# Fitting a minibinder to a Paenibacillus GreA/GreB domain protein

The surface covered by this binder had acidic and tyrosine side chains along one side, a hydrophobic patch in the middle, and a loop bearing proline and serine at the edge. It belonged to a Paenibacillus protein containing a transcription elongation factor GreA/GreB C-terminal domain. Every structure and binding outcome described here was computed, not measured.

Target sequence: MNHSLLLQTSRTQLVKQLLYFDEERNGFLNHYYPGKHPQRKQAEELINRYCTVLEQLLSDYSEEKLCSSVLIGSRLDLRYLADGYIDTYTIVFPAYTDPAEGKISWLSPLGMQLLMAQRNHEYELEVPSGKISVMIDNISFENSGEVDSAV

Starting binder: MTLEEAYERLERALESGDYDEEKLNKLYAAFQRAVFKKEMLPDEPMDEETRKELRELAERVAKRVEEALQ

In silico complex, binder last:
């Protein structure tokens, strides 16, 4: 498979994400956060920021930028700074969650904190029991960013 | 490693005194990571009482490890 085709396939998937959030946002939010759920506003604000990031990425699209921050569809290596242990996750839409394959929803507490995080930057992730320092060592776009289907 | 396994390994070391600083720090990091995953990637819905109990456990363990490292 040539590199250019893979990069264009990734671009197409990200464009589909923008169109999905432009056209299907309310249906998506109604499904996962019905009514006046408090987490709905937080998710909507995250969608707005994510779409801004996508627009900037697509306006000057490159493999370097595609792999510089965590997107819906990215595979990442999360290194825990306390002991060097590494977990690998793929960020997906909720319908494609698969814990056995390391596929976590962008709506999960971890997914929400990792979304848009930059490669090689140190982060302190917030947990009720304190903070855990991590770094994202590697990001690749695995074309795992397929949008939720209409039910 | 499950939270239960990580806690048991750390607990055994603390009770027996079978540790040096490096070993205790590694056992504690594994425990912290297990707590983190329980809170951030729950296998099943966790109610508020269970979340509170998890926080209190994590706080107690952190204090025990801190005291053991003095």
């Amino acid at each position: 498979m040539n590199h250019s085709l893979l990069l264009q396939t990734s671009r197409t998937q990200l464009v589909k994400q923008l169109l999905y959030f432009d056209e299907e946002r309310n249906g998506f939010l109604n499904h996962y956060y019905p009514g006046k759920h408090p987490q709905r506003k937080q998710a909507e604000e995250l969608i707005n920021r994510y779409c801004t990031v996508l627009e900037q990425l697509l306006s000057d699209y490159s493999e370097e930028k595609l792999c510089s921050s965590v997107l819906i569809g990215s595979r990442l290596d999360l290194r825990y700074l306390a002991d060097g242990y590494i977990d690998t996750y793929t960020i997906v839409f909720p319908a494609y969650t698969d814990p056995a394959e390391g596929k976590i929803s962008w709506l999960s507490p971890l997914g929400m904190q990792l979304l848009m995080a930059q490669r090689n930057h140190e982060y302190e992730l917030e947990v009720p029991s304190g903070k855990i320092s991590v770094m994202i060592d590697n990001i690749s776009f695995e074309n795992s960013g397929e949008v939720d289907s209409a039910v | 490693m499950t939270l239960e396994e990580a806690y048991e390994r750390l607990e055994r070391a603390l009770e027996s005194g079978d540790y040096d600083e490096e070993k205790l720090n590694k056992l504690y990091a594994a425990f912290q990571r297990a707590v983190f995953k329980k809170e951030m990637l729950p296998d099943e819905p966790m109610d508020e009482e269970t979340r509170k109990e998890l926080r209190e456990l994590a706080e107690r363990v952190a204090k025990r490890v801190e005291e053991a490292l003095q």

The 70-residue minibinder met the target mainly through its second helix and the following loop. Each candidate carried replacements made to the incumbent, the best design up to that point. All target residues named below are numbered 80 or higher.

## Lys26 to Tyr and Val35 to Ile

On the second helix, Lys26 grazed the target's Asp83, and Val35 just reached its Ser129. With both replaced, predicted affinity fell, so the starting design stayed. Tyr26 remained marginal, Ile35 found no steady partner, and the binder's Met40 lost contact with target Val127. The extra bulk apparently added nothing useful.

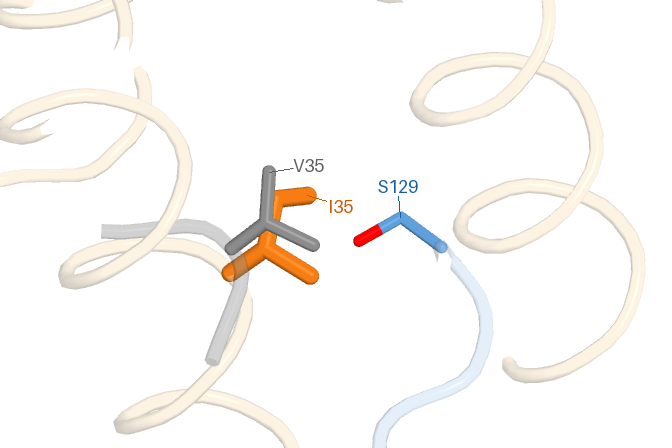
Val35 to Ile near target Ser129, with the old side chain gray, the new one orange and target residues blue. The close-ups each come from a single predicted structure, whose polar contacts are dashed; some don't hold up in repeat predictions, and the text doesn't count them.

## Phe36 to Val and Ala58 to Ile

Phe36, on the second helix, lay against target Tyr80, Leu110, Leu125, Val127 and Ile132, while Ala58, on the third, hardly reached Ser129. This candidate was predicted to bind more tightly and became the incumbent.

Val36 kept only Leu110, but Ile58 settled against target Pro128 and Ser129. The binder's Tyr28 and Gln32 gained hydrogen bonds to Ser129, and Gln32 also met Ile132, although Met40 lost Gln113. Removing the ring may have let the helices sit closer to the target loop, but neither replacement was tested alone.

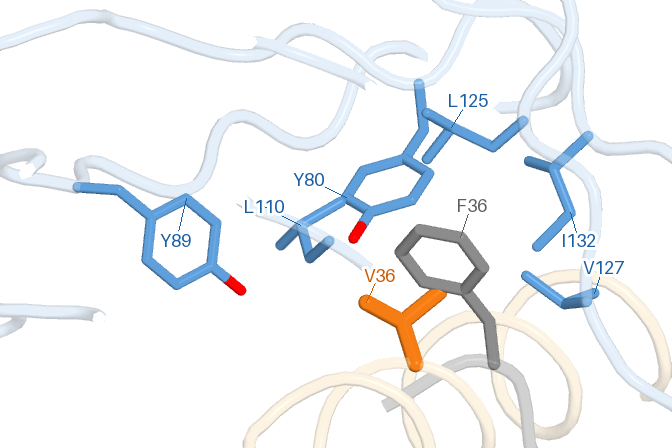
Phe36 to Val among target Tyr80, Tyr89, Leu110, Leu125, Val127 and Ile132.

## Ala29 to Lys and Ile58 to Val

Ala29, on the second helix, rested against target Asp83, and Ile58 against Pro128 and Ser129. The pair of replacements came out far behind in the prediction. No reliable binding arrangement emerged. Lysine may have been too large despite its complementary charge, or valine too short for the loop.

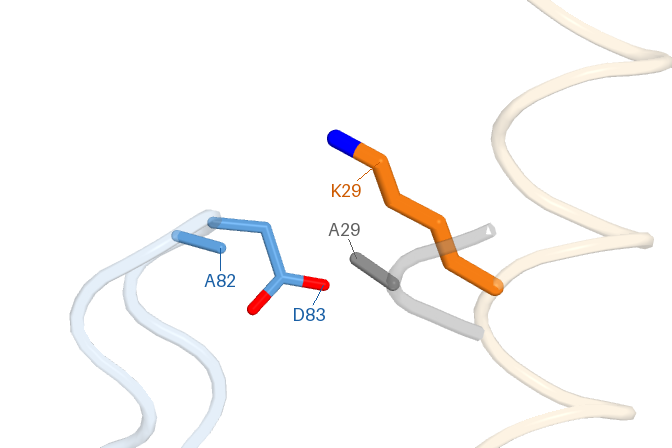
Ala29 to Lys beside target Ala82 and Asp83.

## Arg33 to Gln and Met40 to Gln

Arg33 reached from the second helix to target Tyr80 and Tyr85 and formed a salt bridge with Asp83. Met40, in the binder's loop, touched Pro109, Leu110 and Val127 and shared a backbone hydrogen bond with Leu110. Predicted affinity fell sharply, and the binder's placement became uncertain. Glutamine offered neither arginine's charge nor methionine's hydrophobic tip, and either loss could have mattered.

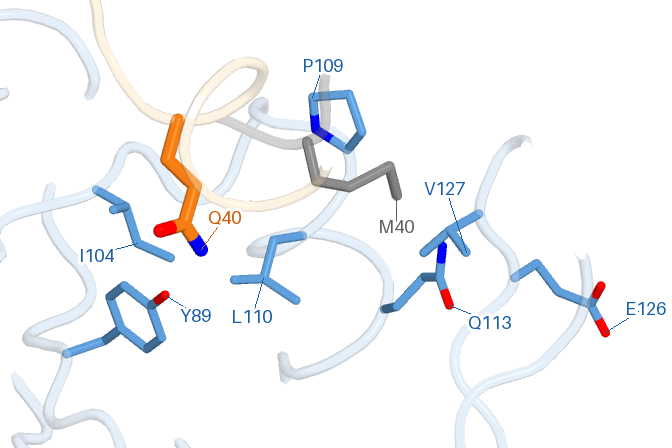
Met40 to Gln, overlaid on the earlier design's pose, near target Pro109, Leu110 and Val127.

## Glu39 to Ala and Leu41 to Phe

Glu39, at the end of the second helix, leaned on target Pro128, while the loop's Leu41 nestled among Tyr89, Ile104 and Leu110. The candidate was expected to be a much weaker binder. It could not be placed with confidence, perhaps because the ring fitted poorly or alanine gave up too much contact.

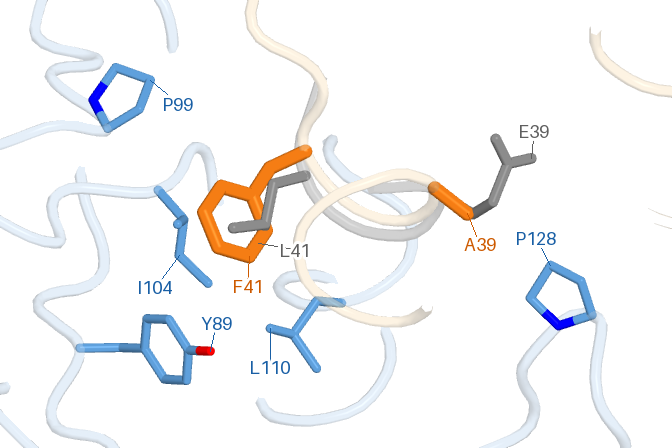
Leu41 to Phe and Glu39 to Ala with target Tyr89, Ile104, Leu110 and Pro128.

## Val35 to Met and Glu39 to Asp

Both original side chains touched target Pro128. Replacing them gave a design predicted to bind worse. Both new residues kept that contact and Met35 added Val127, but target Ser129 lost its hydrogen bond from Tyr28 and its contact with Ala62. The longer methionine may have nudged the loop away.

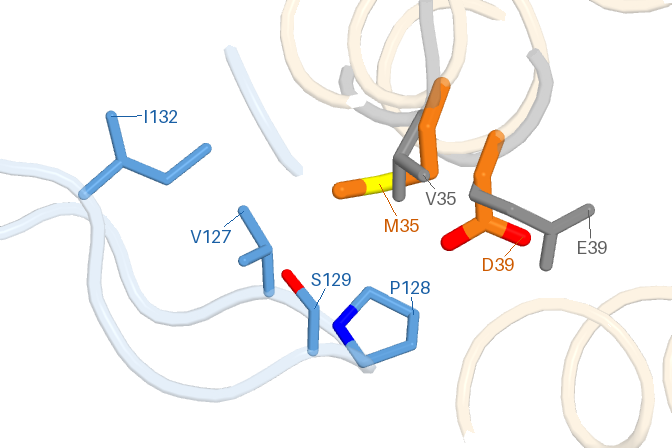
Val35 to Met and Glu39 to Asp near target Val127, Pro128, Ser129 and Ile132.

## Arg33 to Asp

This replacement reversed the charge of the arginine that paired with target Asp83 and lay against Tyr80 and Tyr85. Predicted affinity dropped steeply, with no dependable model of the complex. Aspartate probably repelled Asp83 and was too short to cover the tyrosines.

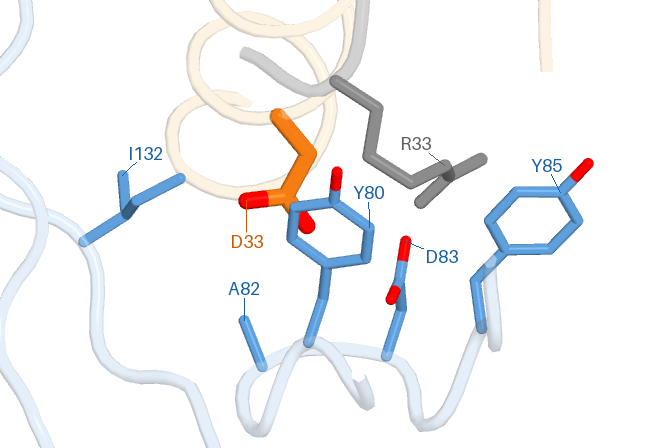
Arg33 to Asp beside target Tyr80, Asp83 and Tyr85.

## Lys37 to Glu

Lys37, a helical turn beyond Arg33, formed a salt bridge with target Asp87. The glutamate version was predicted to bind more weakly. It put a negative charge close to Asp87, likely turning attraction into repulsion.

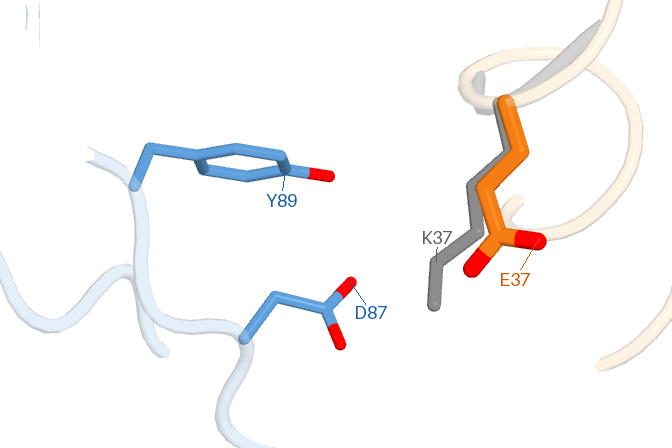
Lys37 to Glu beside target Asp87 and Tyr89.

## Tyr28 to Phe and Glu59 to Met

Tyr28, on the second helix, made a hydrogen bond to the backbone of target Ser129, and Glu59, on the third, brushed Pro128. Predicted affinity rose, and both replacements were carried forward.

The new side chains made only glancing contact, but the binder's Gln32 gained a hydrogen bond to the Ser129 backbone. Removing the tyrosine hydroxyl may have freed that site, though the contributions of the two replacements could not be separated.

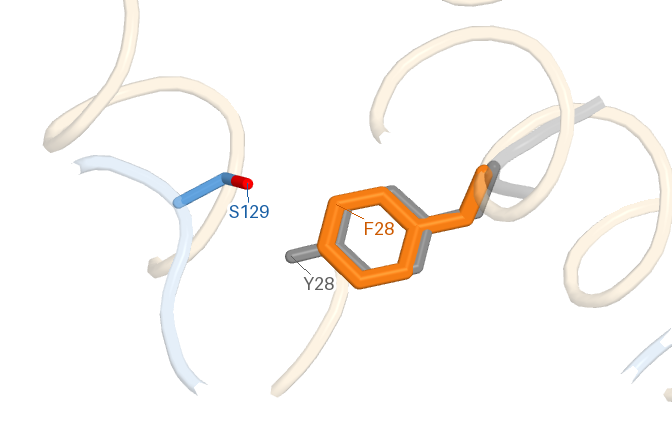
Tyr28 to Phe next to target Ser129.

## Ile58 to Phe

Ile58 supported target Pro128 and Ser129 from the third helix. With phenylalanine there, the design was predicted to bind far worse. No convincing bound arrangement was found, suggesting that the ring was too bulky for the space beside the loop.

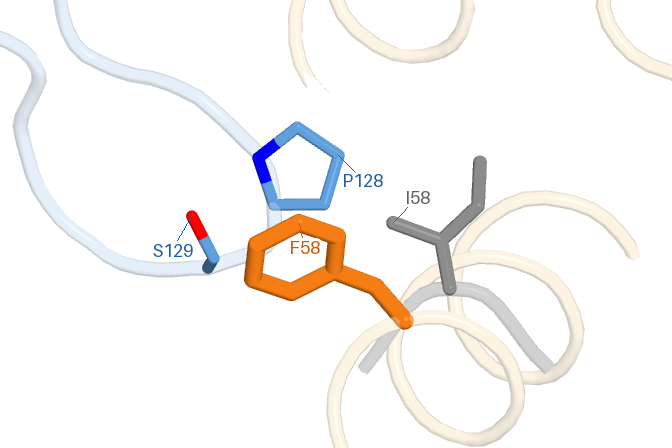
Ile58 to Phe next to target Pro128 and Ser129.

## Ala62 to Leu

One turn further along, Ala62 sat against target Ser129. Leucine came out behind in the prediction. It kept that contact, while the binder's Val35 gained Ser129, Asp43 gained a hydrogen bond to Ser105, and Pro42 lost Thr97. These shifts hinted at repositioning but did not clearly explain the decline.

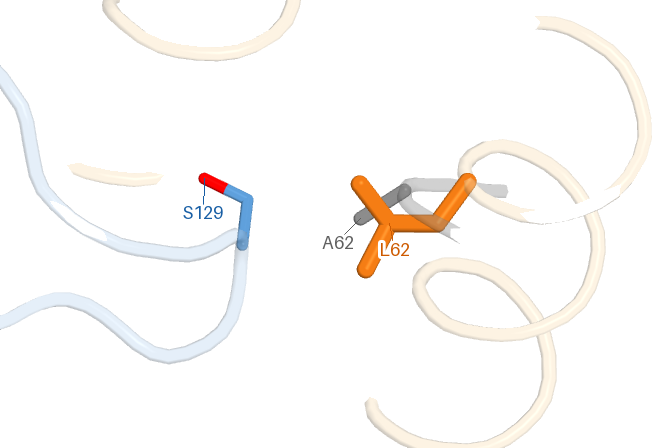
Ala62 to Leu beside target Ser129.

## Pro42 to Asn

Pro42, in the binder's loop, touched target Thr97, Ile104 and Ser108. This candidate was expected to be a stronger binder and took over as incumbent. Asn42 lay against Ser108 and Pro109, and neighbouring Asp43 reached target Pro99. Releasing proline's backbone constraint may have let the loop follow the surface more closely.

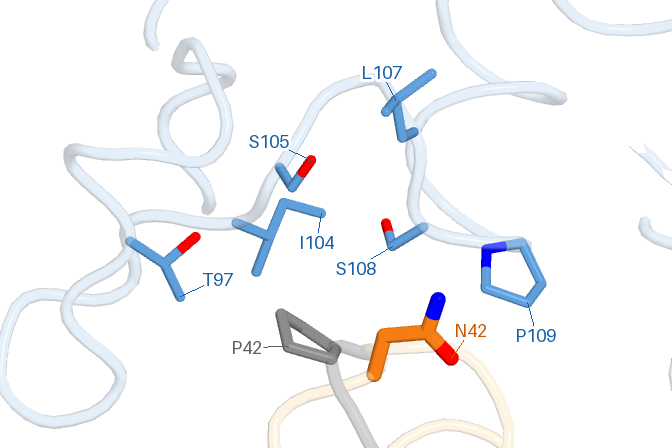
Pro42 to Asn among target Thr97, Ile104, Ser108 and Pro109.

## Met40 to Tyr and Leu41 to Tyr

Together, these loop residues covered target Tyr89, Ile104, Pro109, Leu110 and Val127. The double replacement was predicted to bind much more weakly, and its position on the target was unresolved. Two adjacent rings may have overfilled the hydrophobic patch.

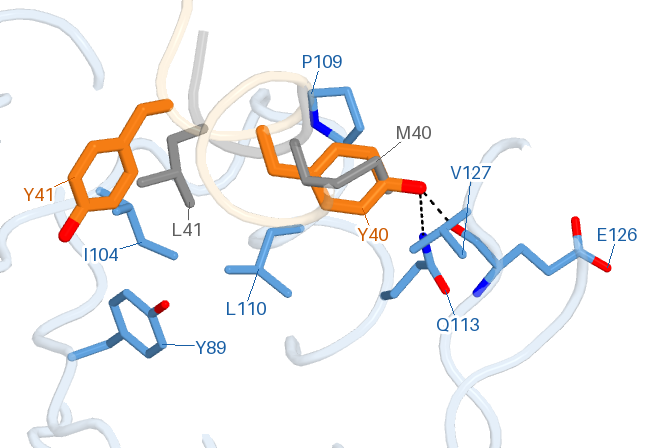
Met40 to Tyr and Leu41 to Tyr with target Tyr89, Ile104, Pro109, Leu110 and Val127.

## Lys37 to Tyr and Leu41 to Tyr

Lys37 paired with target Asp87 and made a hydrogen bond to Tyr89, while Leu41 touched Tyr89, Ile104 and Leu110. Predicted affinity was essentially unchanged, and the incumbent stayed.

Tyr37 lay against Asp87 and formed a hydrogen bond with it. Tyr41 kept leucine's partners, adding Pro99 and a hydrogen bond to Tyr89. These gains may have offset the lost salt bridge. Position 41 could evidently hold a ring, which cast suspicion on Tyr40 in the previous candidate.

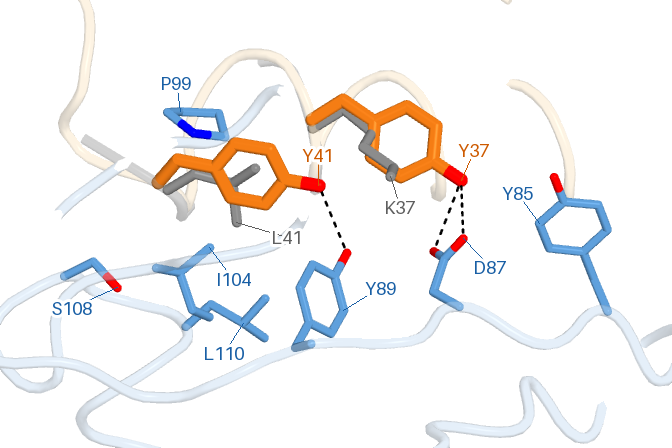
Leu41 to Tyr and Lys37 to Tyr with target Asp87, Tyr89, Pro99, Ile104 and Leu110.

## Val35 to Ala and Met40 to Phe

Val35 now rested on target Val127 and Pro128, and Met40 on Pro109, Leu110 and Val127. The candidate finished far behind in the prediction, without a trustworthy placement. Alanine may have left a gap, or the rigid ring may have failed to fit where flexible methionine had.

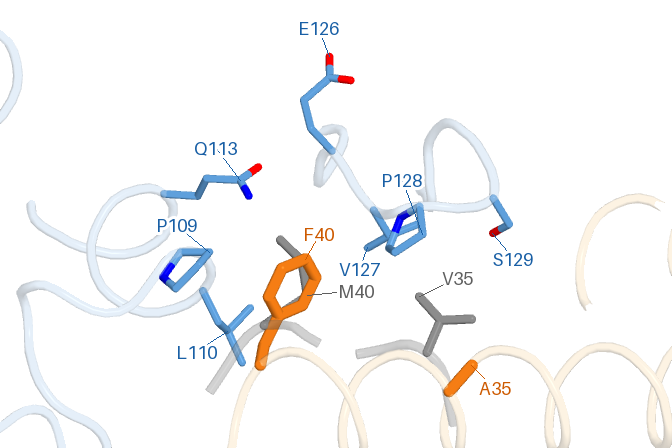
Met40 to Phe and Val35 to Ala near target Pro109, Leu110, Val127 and Pro128.

## Val35 to Leu

Here the valine against target Val127 and Pro128 was replaced alone. Predicted affinity fell. Leu35 additionally reached Ser129, but Gln32 lost its hydrogen bond to that residue's backbone, and Asn42 left target Ser108 and Pro109. A local gain seemed to cost a better fit elsewhere.

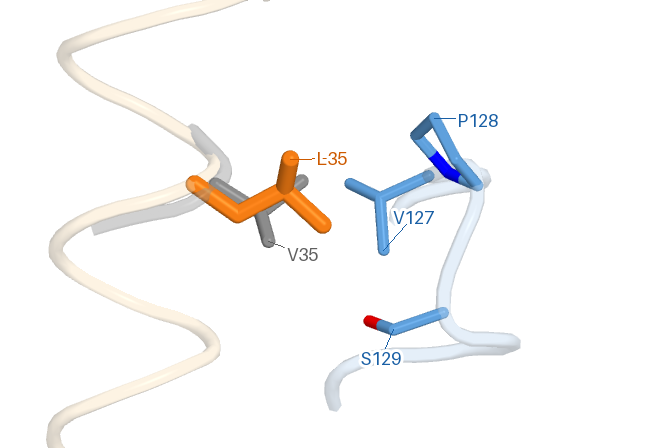
Val35 to Leu beside target Val127, Pro128 and Ser129.

## Phe28 to Gln and Glu39 to Phe

In the incumbent, Phe28 lay against target Ser129 and Glu39 skimmed Pro109. These replacements were expected to make a far weaker binder. Phe39 met Pro128 and Ala29 met Asp83, but Gln28 had no lasting partner, Gln32 lost its hydrogen bonds to Ser129, and Asn42 lost Ser108. The loosened hold on Ser129 was a plausible cause.

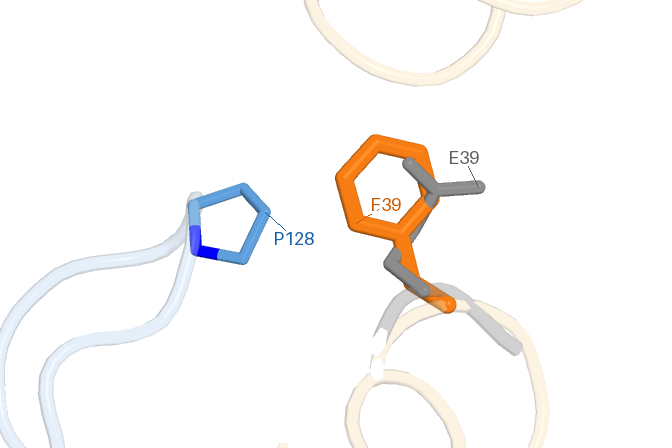
Glu39 to Phe next to target Pro128.

## Ala29 to Asp and Met40 to His

Ala29 lightly touched target Ala82 and Asp83, while Met40 occupied its patch around Leu110. Predicted affinity fell a long way, leaving the binding geometry uncertain. Repulsion between Asp29 and Asp83, a polar ring on the hydrophobic patch, or both could have been responsible.

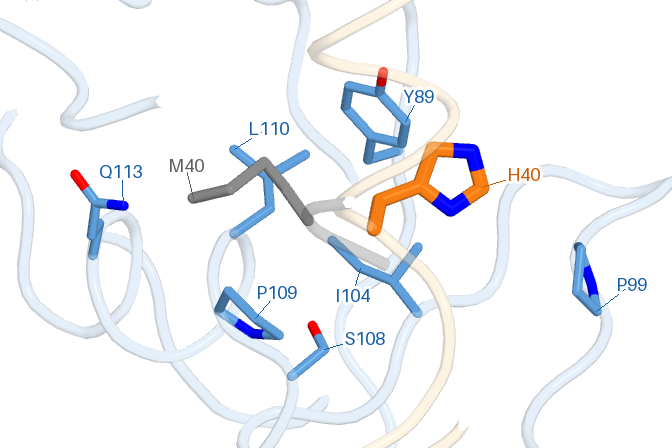
Met40 to His among target Tyr89, Ile104, Pro109 and Leu110.

## Met40 to Lys

This candidate changed only the methionine against target Pro109, Leu110 and Val127. It was predicted to bind far more weakly. Lys40 instead lay against Tyr89 and Ile104, with a hydrogen bond to the Pro99 backbone. Leu41 lost Tyr89 and Ile104, and Val35 lost Pro128, although Val36 and Met59 gained contacts. The charge probably could not be buried in methionine's place, shifting the binder.

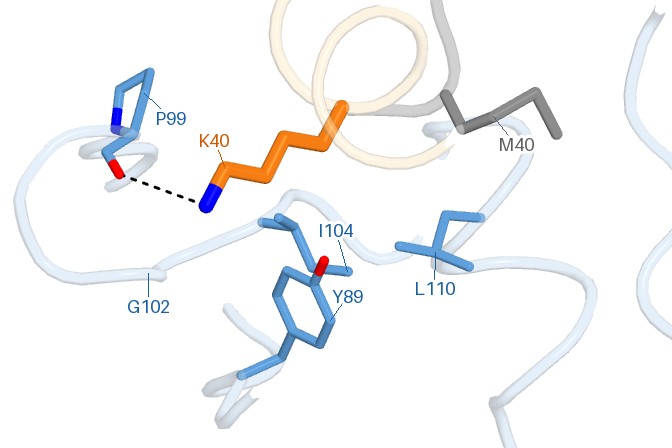
Met40 to Lys, with the old binder overlaid on the new pose, near target Tyr89, Pro99 and Ile104.

## The resulting design

The best design was the incumbent established by Pro42 to Asn, which also carried Tyr28 to Phe, Phe36 to Val, Ala58 to Ile and Glu59 to Met. It was predicted to bind far better than the starting design, with a confidently modelled interface.

Final binder: MTLEEAYERLERALESGDYDEEKLNKLFAAFQRAVVKKEMLNDEPMDEETRKELRELIMRVAKRVEEALQ

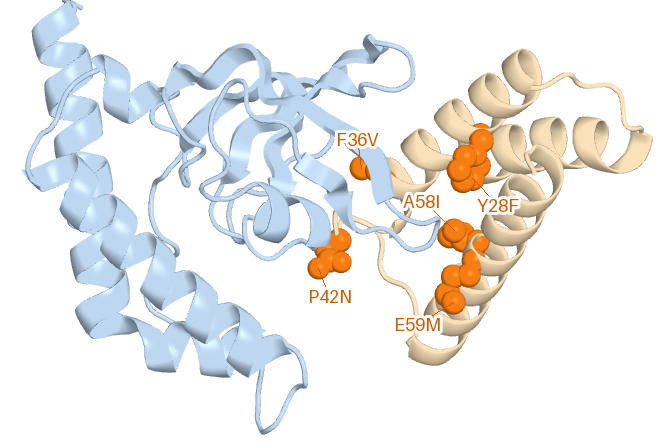
The final complex, with the target pale blue, the binder pale orange and side chains that differ from the start as orange spheres.

## What this target wants from a binder

On the hydrophobic patch around target Leu110, the predictions favored flexible, nonpolar methionine at binder position 40. Every candidate that replaced it fell far behind, though only lysine was tested alone. Leucine suited position 41, with tyrosine tolerated alongside Tyr37, and asparagine was preferred to proline at 42.

Along the acidic side, they favored Arg33 facing target Asp83 and Lys37 facing Asp87. At the target's Pro128 and Ser129, they favored hydrogen bonds from Gln32 and a close fit from compact Val35, medium-sized Ile58 and small Ala62. Val36 and Ile58 earned their places as a pair, as did Phe28 and Met59.

The changes to avoid, according to the predictions, were acids at 33 or 37, lysine at 40, and extra bulk at 35, at 62 or beyond isoleucine at 58.